Single substitutions in an antibody Fv modelled against a STAS domain-containing protein

Target, a STAS domain-containing protein from Actinomycetota: MVDFHDEPPFLRCSGDEDRTTQSRRRRALSRALRARGELVVDLSELAWADASLMLDLMMVARRLRQVGHGMVLRGAQPQIARLIELVGLHRLPGVRVEPAPA

Starting Fv: VH: QVQLQQSGPRLVRPSQTLSLTCAISGDSISANNVYWSWIRQSPSRGLEWLGRTLIVLGVFNDYAVSVKSRITVNPDTSRNQFTLQLNSVTPEDTALYYCARGLQDDGIPTYAFDYWGQGTLVTVSS VL: QSALTQPASVSGSPGQSITISCTGTSSDVEELPLVSWYQQHPDKAPKVLLYEVNERPSGVSSRFSGSKSGNTASLTISGLQAEDQADYHCSSVIDIDTIVFGGGTKLTVL

In silico complex, binder last:
């Protein structure tokens, strides 16, 4: 499940996200594209994902950067952190990675 | 040098399937974070993006809403090529068809196209 | 109908600067994210001039520059030359995965 909340901009990813759920997250991602500040992406409850979620987040990050906003990837579990590194999402300008809370 | 070489029939009858092939040289279809697209051009609609494919831990395709019910883009890693299939064609599908490579900025994909095939004019007519 | 509107034609004389506009026609393209520009000579494939509004790929002349304000993007060609006579296309993105093109602008160099 992918949910967007405004004020402050916040995107929560949870459960399993892959290409079969891609259409279901489109509305939340479309709202995140219009964030008026730094977007925090909470990955702490994301159990599994394929590259489709990471590619979607890369495109959101690029569009936010065009309007001067960054993205923070927060709380990725080890398997998600490896996927972030494989696709290079953490290397995008304006993207920061924060470790999972203790 | 990246080059895209297109092939396929130039005349297709209404209700049949349009099939085109784009052969890639100087790059790999499975190159990391590279999208491969089909784009067409007609006098009435200008340039129109149809869809794209990406290979990263599997195959990922995106299709334009206008053709989503009729289009398939298939990569073929063994032949280093990708294909377009467009089902149930009408005269409205008459256009100059291009394949194109997605431009990368510092190894990260963009929404621009830096290498294009030469184009294939496909006429849909009875 | 294109989601992006361009003037059908523009003209200029050698040495002048000209500007080609690209305007979103709906709220989905209101801020024109990730605008690209392409040059297309007759019987040739398009060639990318700019991406992400004003980024210039290697090998593209600095005479081509881009800007954006609100839902309108602009391509400016300075020091106009005869070989600039071509069609020019803009593109943008709706949603995260849908690329749309403008209708094209024919530039004539007088």
């Amino acid at each position: 499940m992918v949910d967007f909340h405004d004020e402050p901009p916040f995107l929560r990813c949870s459960g399993d996200e892959d290409r079969t759920t891609q259409s279901r997250r489109r509305r939340a991602l479309s709202r995140a594209l219009r964030a008026r500040g730094e977007l925090v992406v909470d990955l702490s409850e994301l159990a599994w994902a394929d590259a489709s979620l990471m590619l979607d987040l890369m495109m959101v990050a690029r569009r936010l950067r065009q309007v001067g906003h960054g993205m923070v990837l927060r709380g990725a579990q080890p398997q998600i952190a490896r996927l972030i590194e494989l696709v290079g999402l953490h290397r995008l300008p304006g993207v920061r990675v924060e470790p999972a809370p203790a | 040098q990246v080059q895209l070489q297109q092939s396929g029939p130039r005349l297709v009858r209404p209700s049949q399937t349009l099939s085109l092939t784009c052969a890639i040289s100087g790059d790999s279809i499975s190159a990391n974070n590279v999208y491969w697209s089909w784009i067409r051009q007609s006098p009435s609609r200008g340039l129109e993006w149809l869809g794209r494919t990406l290979i990263v831990l599997g195959v990922f395709n995106d299709y334009a809403v206008s053709v989503k019910s009729r289009i398939t883009v298939n990569p073929d890693t063994s032949r280093n090529q990708f294909t377009l299939q467009l089902n149930s064609v009408t005269p409205e599908d008459t256009a100059l068809y291009y394949c194109a490579r997605g431009l990368q900025d510092d190894g990260i994909p963009t929404y621009a196209f830096d290498y294009w095939g030469q184009g294939t004019l496909v006429t849909v007519s009875s | 109908q294109s989601a992006l509107t361009q003037p059908a034609s523009v003209s200029g004389s050698p040495g002048q600067s000209i500007t080609i506009s690209c305007t979103g026609t709906s709220s989905d393209v209101e801020e024109l994210p990730l605008v690209s520009w392409y040059q297309q000579h007759p019987d040739k494939a398009p060639k990318v001039l700019l991406y992400e509004v004003n980024e210039r790929p290697s090998g593209v002349s600095s005479r081509f520059s881009g800007s954006k304000s609100g839902n309108t993007a602009s391509l400016t060609i300075s020091g106009l030359q005869a070989e600039d006579q071509a069609d020019y296309h803009c593109s943008s993105v709706i949603d995260i995965d849908t690329i749309v093109f403008g209708g094209g602008t024919k530039l004539t160099v007088l």

The site was mostly helical, combining nonpolar residues such as Leu55, Met58, Met59 and Leu92 with many arginines, including Arg26, Arg62 and Arg63. Below, binder residues carry the prefix VH or VL, and unprefixed residues belong to the target. Numbering is sequential along each chain.

All structures and all effects on binding were computed, not measured. Each design added one substitution to the baseline, the best sequence up to that point, and was compared with it.

1. On a first look, VH Gly58 to Tyr seemed to hurt predicted binding. This CDR-H2 glycine had no stable contact with the target, and the tyrosine variant could not be placed reliably, so the contacts did not explain the loss.

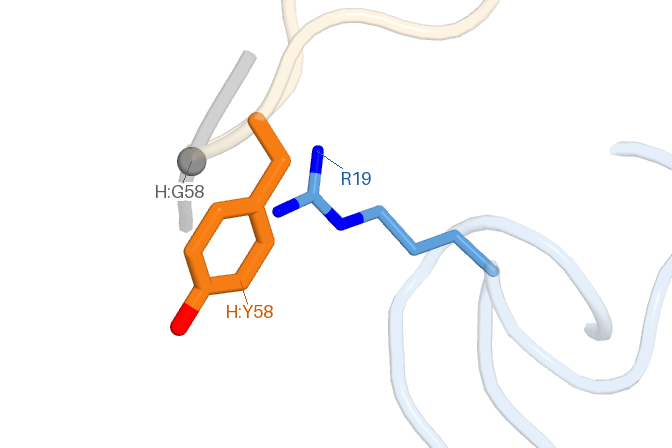
VH Gly58 to Tyr is shown with target Arg19, with the old residue in gray, the new side chain in orange and the target in blue. Throughout, dashed lines are the polar contacts of just the one model drawn; only those that persist from model to model count as bonds in the text.

2. Evaluation of VH Tyr35 to Phe suggested essentially unchanged binding in the model. The CDR-H1 tyrosine only grazed Leu55 and Met59, and phenylalanine, lacking the hydroxyl, made no consistent contact. VH Val59 and VH Phe60 lost their contacts with Arg19 at no evident cost. The baseline was kept.

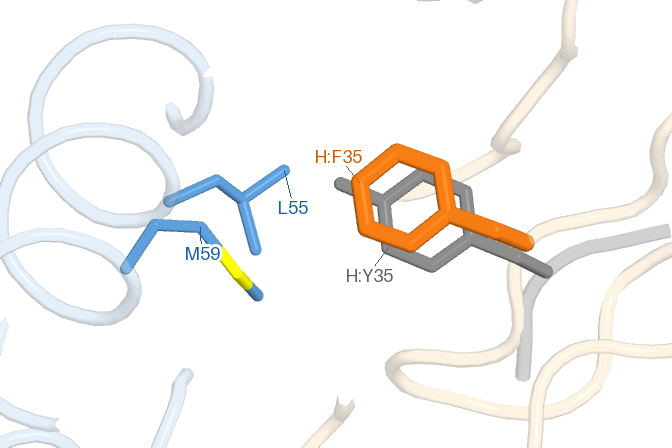
VH Tyr35 to Phe is shown with target Leu55 and Met59.

3. After VH Pro109 to Thr, the binder showed a loss in predicted affinity. The CDR-H3 proline had rested against Met58 and Met59, whereas the variant's placement was uncertain. The rigid, nonpolar ring may have both shaped the loop and suited the methionines.

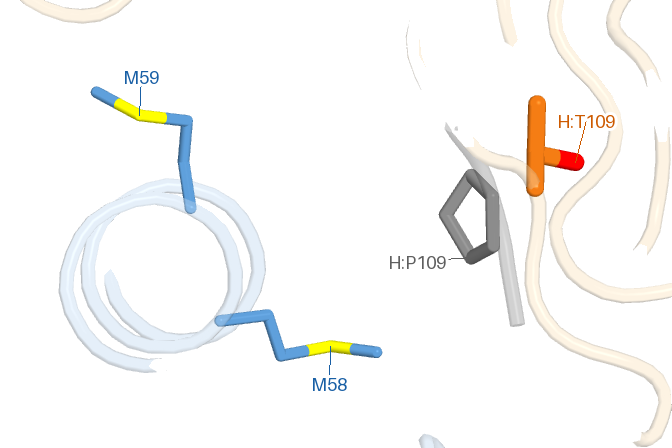
VH Pro109 to Thr is shown with target Met58 and Met59.

4. According to the model, VH Phe60 to Tyr probably raised affinity. The CDR-H2 phenylalanine had lain against Arg19, Asp50, Ala51 and Ser52. Tyrosine exchanged the Asp50 contact for Leu55 and added a hydrogen bond to the Ala51 backbone, a plausible source of the gain. Elsewhere, VH Val56 left Ala51, and VL Ile96 traded Leu33 for Met59. This design became the baseline.

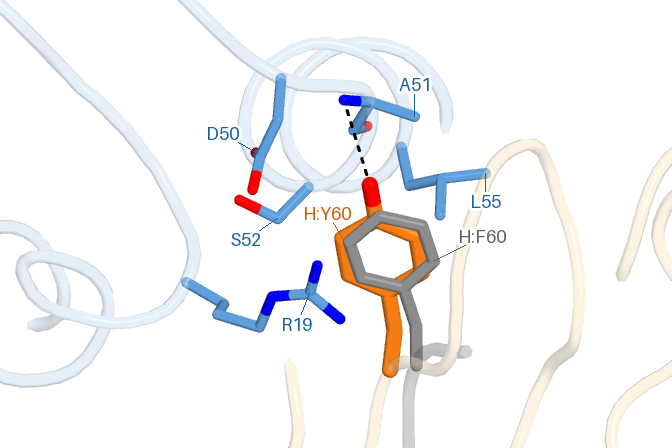
VH Phe60 to Tyr is shown with target Arg19, Asp50, Ala51, Ser52 and Leu55.

5. Between the baseline and the VH Gly58 to Phe variant, neither was predicted to bind better. Like glycine, the new ring formed no lasting target contact. Other contacts shifted without net benefit, with VH Val56 regaining Ala51 and VH Tyr60 losing Leu55, for example. Glycine was retained.

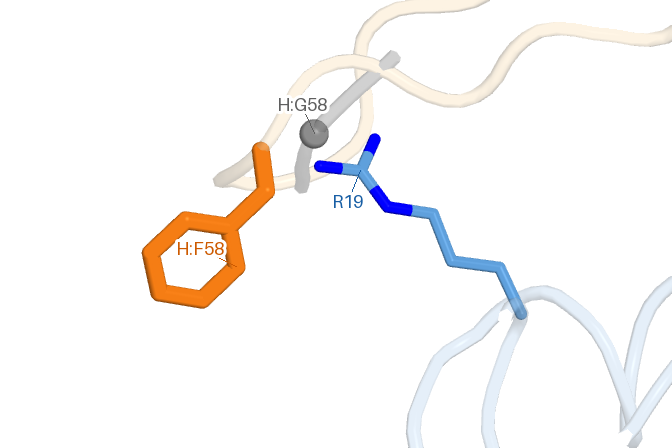
VH Gly58 to Phe is shown with target Arg19.

6. In terms of predicted binding, VH Ile108 to Phe made the binder far superior to the baseline. The CDR-H3 isoleucine had touched Arg62 and Leu92, while phenylalanine reached Met58, Gly88, Arg91 and Leu92. The larger ring presumably covered more nonpolar surface. VH Asp62 also gained a hydrogen bond to Gln22, and VL Asp95 lost one to Ser30. The substitution was carried forward.

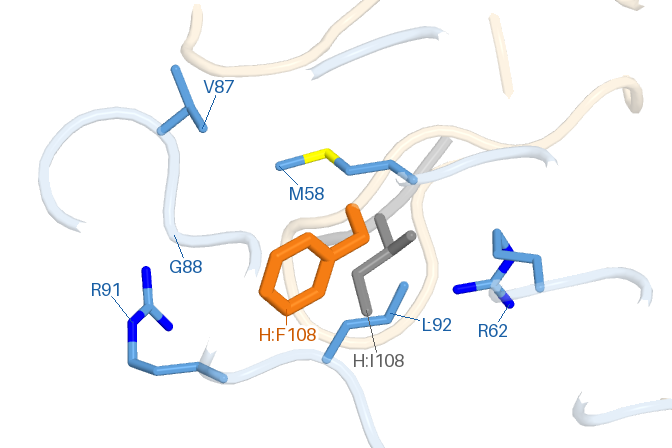
VH Ile108 to Phe is shown with target Met58, Arg62, Val87, Gly88, Arg91 and Leu92.

7. At a glance, VL Glu31 to Arg appeared to hurt modelled binding severely. The CDR-L1 glutamate had formed salt bridges with Arg36 and Arg63. Arginine put a positive charge beside both, probably turning attraction into repulsion. The backbone hydrogen bond from VL Leu34 to Gln66 was also lost.

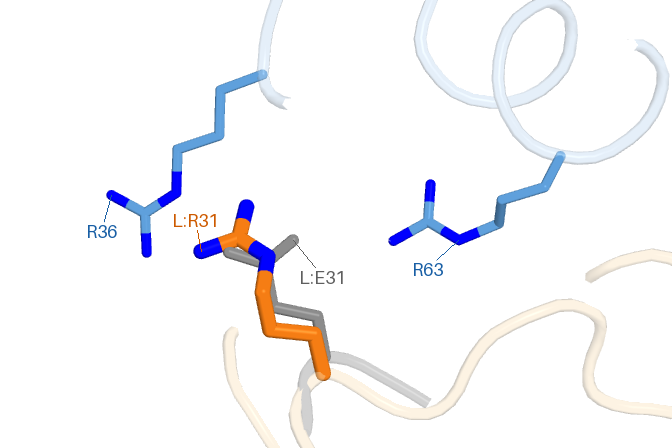
VL Glu31 to Arg is shown with target Arg36 and Arg63.

8. Modelling VL Tyr51 to Phe suggested about the same binding as before. Either ring at this framework position merely brushed Arg62, so the hydroxyl appeared dispensable. VH Asp105 gained a backbone hydrogen bond to Arg62, while VL Leu34 lost its bond to Gln66. The baseline stood.

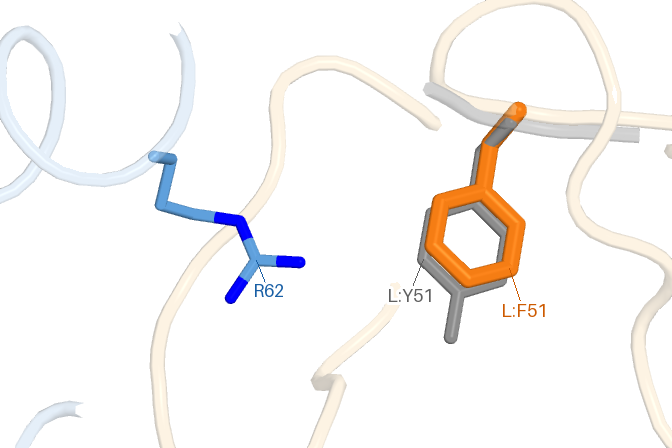
VL Tyr51 to Phe is shown with target Arg62.

9. After VL Asp97 to Glu, computed affinity fell below that of the baseline. Both acids formed a salt bridge from CDR-L3 to Arg26, so the contacts offered no clear explanation. The longer side chain may have fitted that pairing less comfortably.

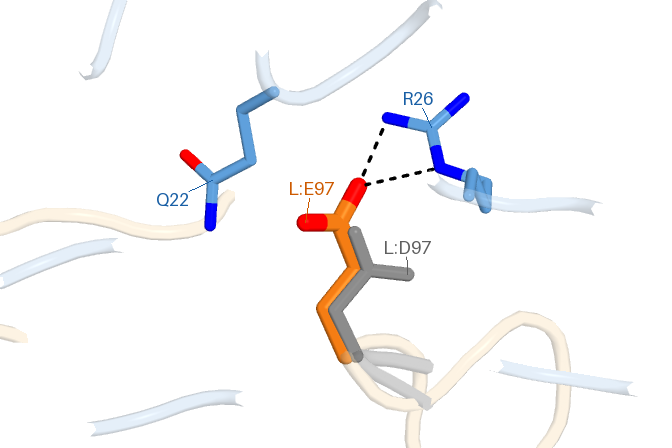
VL Asp97 to Glu is shown with target Gln22 and Arg26.

10. Per the model, VL Leu34 to His probably lowered affinity greatly. The CDR-L1 leucine had leaned on Arg63 and made a backbone hydrogen bond to Gln66. Polar histidine may have been a poorer partner for the arginine's aliphatic stem, although the variant gave no dependable structure to support this.

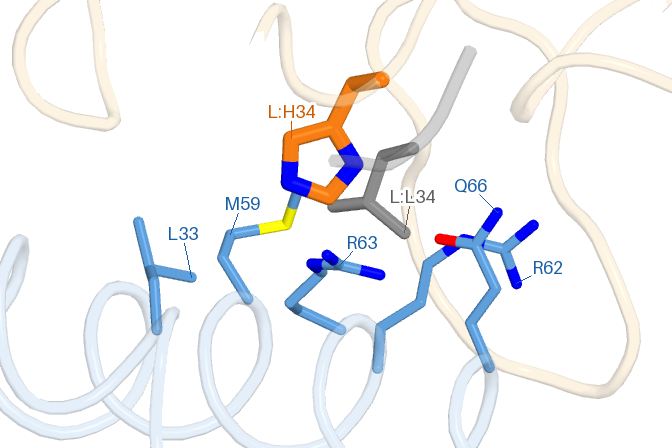
VL Leu34 to His is shown with target Leu33, Met59, Arg62, Arg63 and Gln66.

11. Of the baseline and the VH Leu54 to Ile variant, the better predicted binder was the variant, by a wide margin. Both isomers contacted Leu55 from CDR-H2. However, VH Val56 gained contacts with Ala51 and Val87, and VH Asn33 with Met58, so branching nearer the backbone may have seated the surrounding residues better. VH Phe108 lost Arg91, and VL Leu34 lost its bond to Gln66. This design became the baseline.

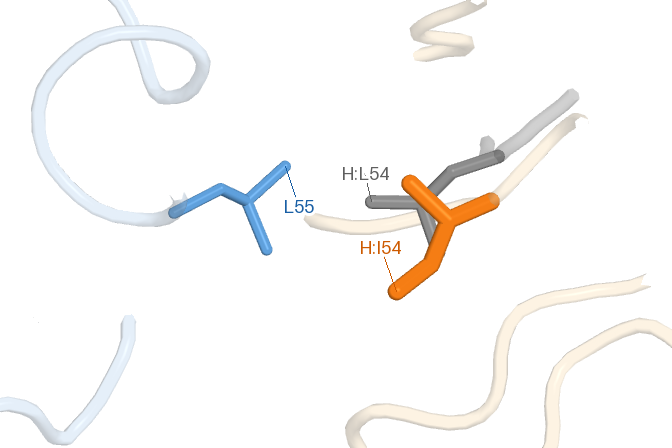
VH Leu54 to Ile is shown with target Leu55.

12. For computed binding, VH Pro109 to Phe left the binder far inferior to the baseline. Phenylalanine made a backbone hydrogen bond to Arg62 but gave up proline's packing against Met58 and Met59. Among other shifts, VH Leu57 lost Val87 and VH Asp62 lost Gln22. Nonpolar character alone apparently could not replace proline's compact shape.

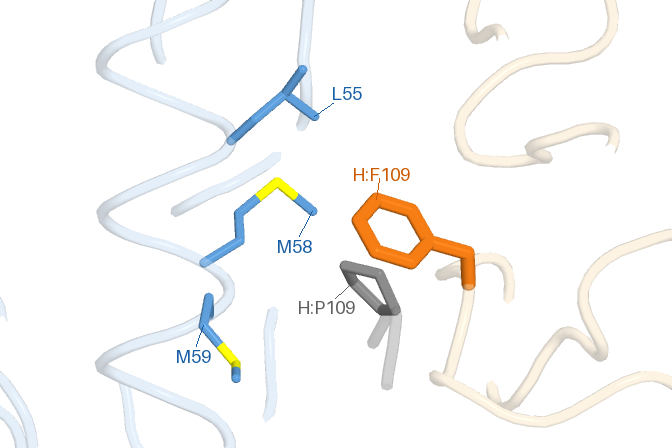
VH Pro109 to Phe is shown with target Leu55, Met58 and Met59.

13. On inspection, VH Phe108 to Asp seemed to weaken predicted binding sharply. In this baseline the ring lay against Ala61, Arg62, Arg65, Leu92 and Pro93. Aspartate kept Leu92 and formed salt bridges with both arginines, while VH Asp106 lost its own bridge to Arg65. The new charge pairs presumably could not compensate for the lost packing.

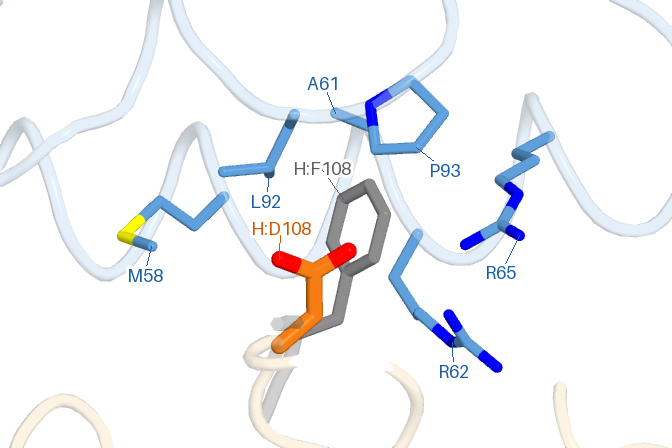
VH Phe108 to Asp is shown with target Met58, Ala61, Arg62, Arg65, Leu92 and Pro93.

14. Assessment of VL Asp95 to Gln pointed to unchanged predicted binding. Both side chains at this CDR-L3 position rested against Arg26. The aspartate had no salt bridge there, which may explain why its charge was expendable. VL Asp28 gained a backbone hydrogen bond to Arg34, but the baseline was kept.

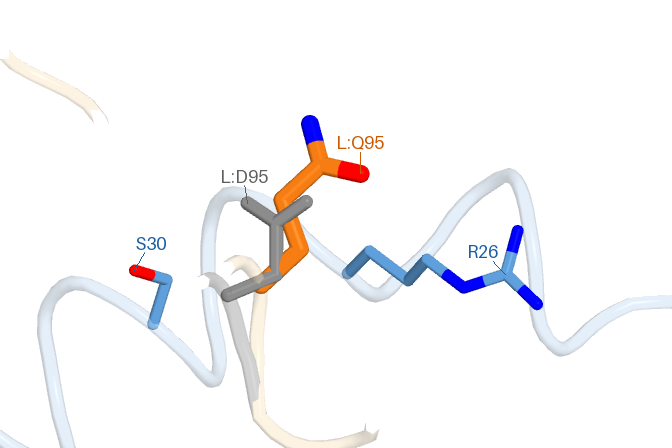
VL Asp95 to Gln is shown with target Arg26 and Ser30.

15. After VH Pro109 to Asp, the binder showed a large loss in expected affinity. The variant could not be positioned with confidence. A charged side chain was probably ill suited to Met58 and Met59, and removing proline may again have loosened the loop.

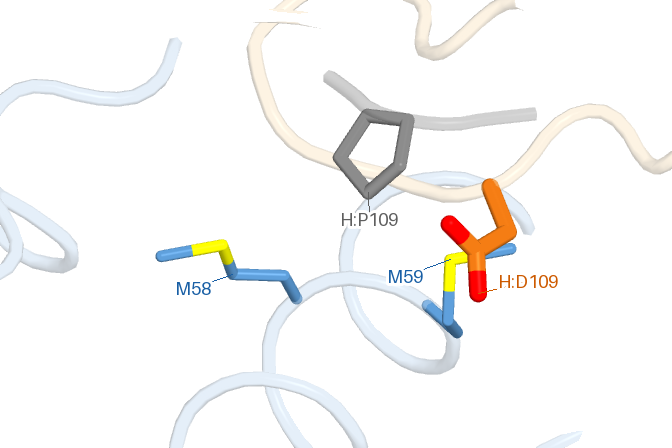
VH Pro109 to Asp is shown laid onto the earlier design's pose, with target Met58 and Met59.

The best design overall was design 11, which combined VH Phe60 to Tyr, VH Ile108 to Phe and VH Leu54 to Ile. It was predicted to bind far better than the starting Fv, and its interface was modelled with confidence.

Final Fv: VH: QVQLQQSGPRLVRPSQTLSLTCAISGDSISANNVYWSWIRQSPSRGLEWLGRTIIVLGVYNDYAVSVKSRITVNPDTSRNQFTLQLNSVTPEDTALYYCARGLQDDGFPTYAFDYWGQGTLVTVSS VL: QSALTQPASVSGSPGQSITISCTGTSSDVEELPLVSWYQQHPDKAPKVLLYEVNERPSGVSSRFSGSKSGNTASLTISGLQAEDQADYHCSSVIDIDTIVFGGGTKLTVL

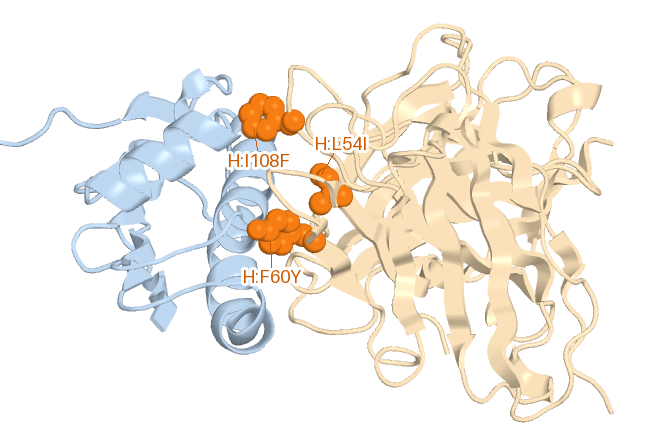
The final complex is shown with the target in pale blue, the binder in pale orange and the side chains that differ from the start as orange spheres.

Taken together, the predictions favored closely fitted nonpolar side chains on the target's hydrophobic surface. In CDR-H3, these were an aromatic ring at VH 108, against Leu92 and its surroundings, and proline at VH 109, against Met58 and Met59. In CDR-H2, they preferred isoleucine at VH 54 beside Leu55, and tyrosine at VH 60, which combined packing with a hydrogen bond to Ala51. Facing the arginines, they favored glutamate at VL 31 for Arg36, the shorter aspartate at VL 97 for Arg26, and leucine at VL 34 for Arg63.

The predictions disfavored a positive charge at VL 31, histidine at VL 34, tyrosine at VH 58 and every tested replacement of VH Pro109. They also argued against trading the VH 108 ring for an acid, even with target arginines in reach.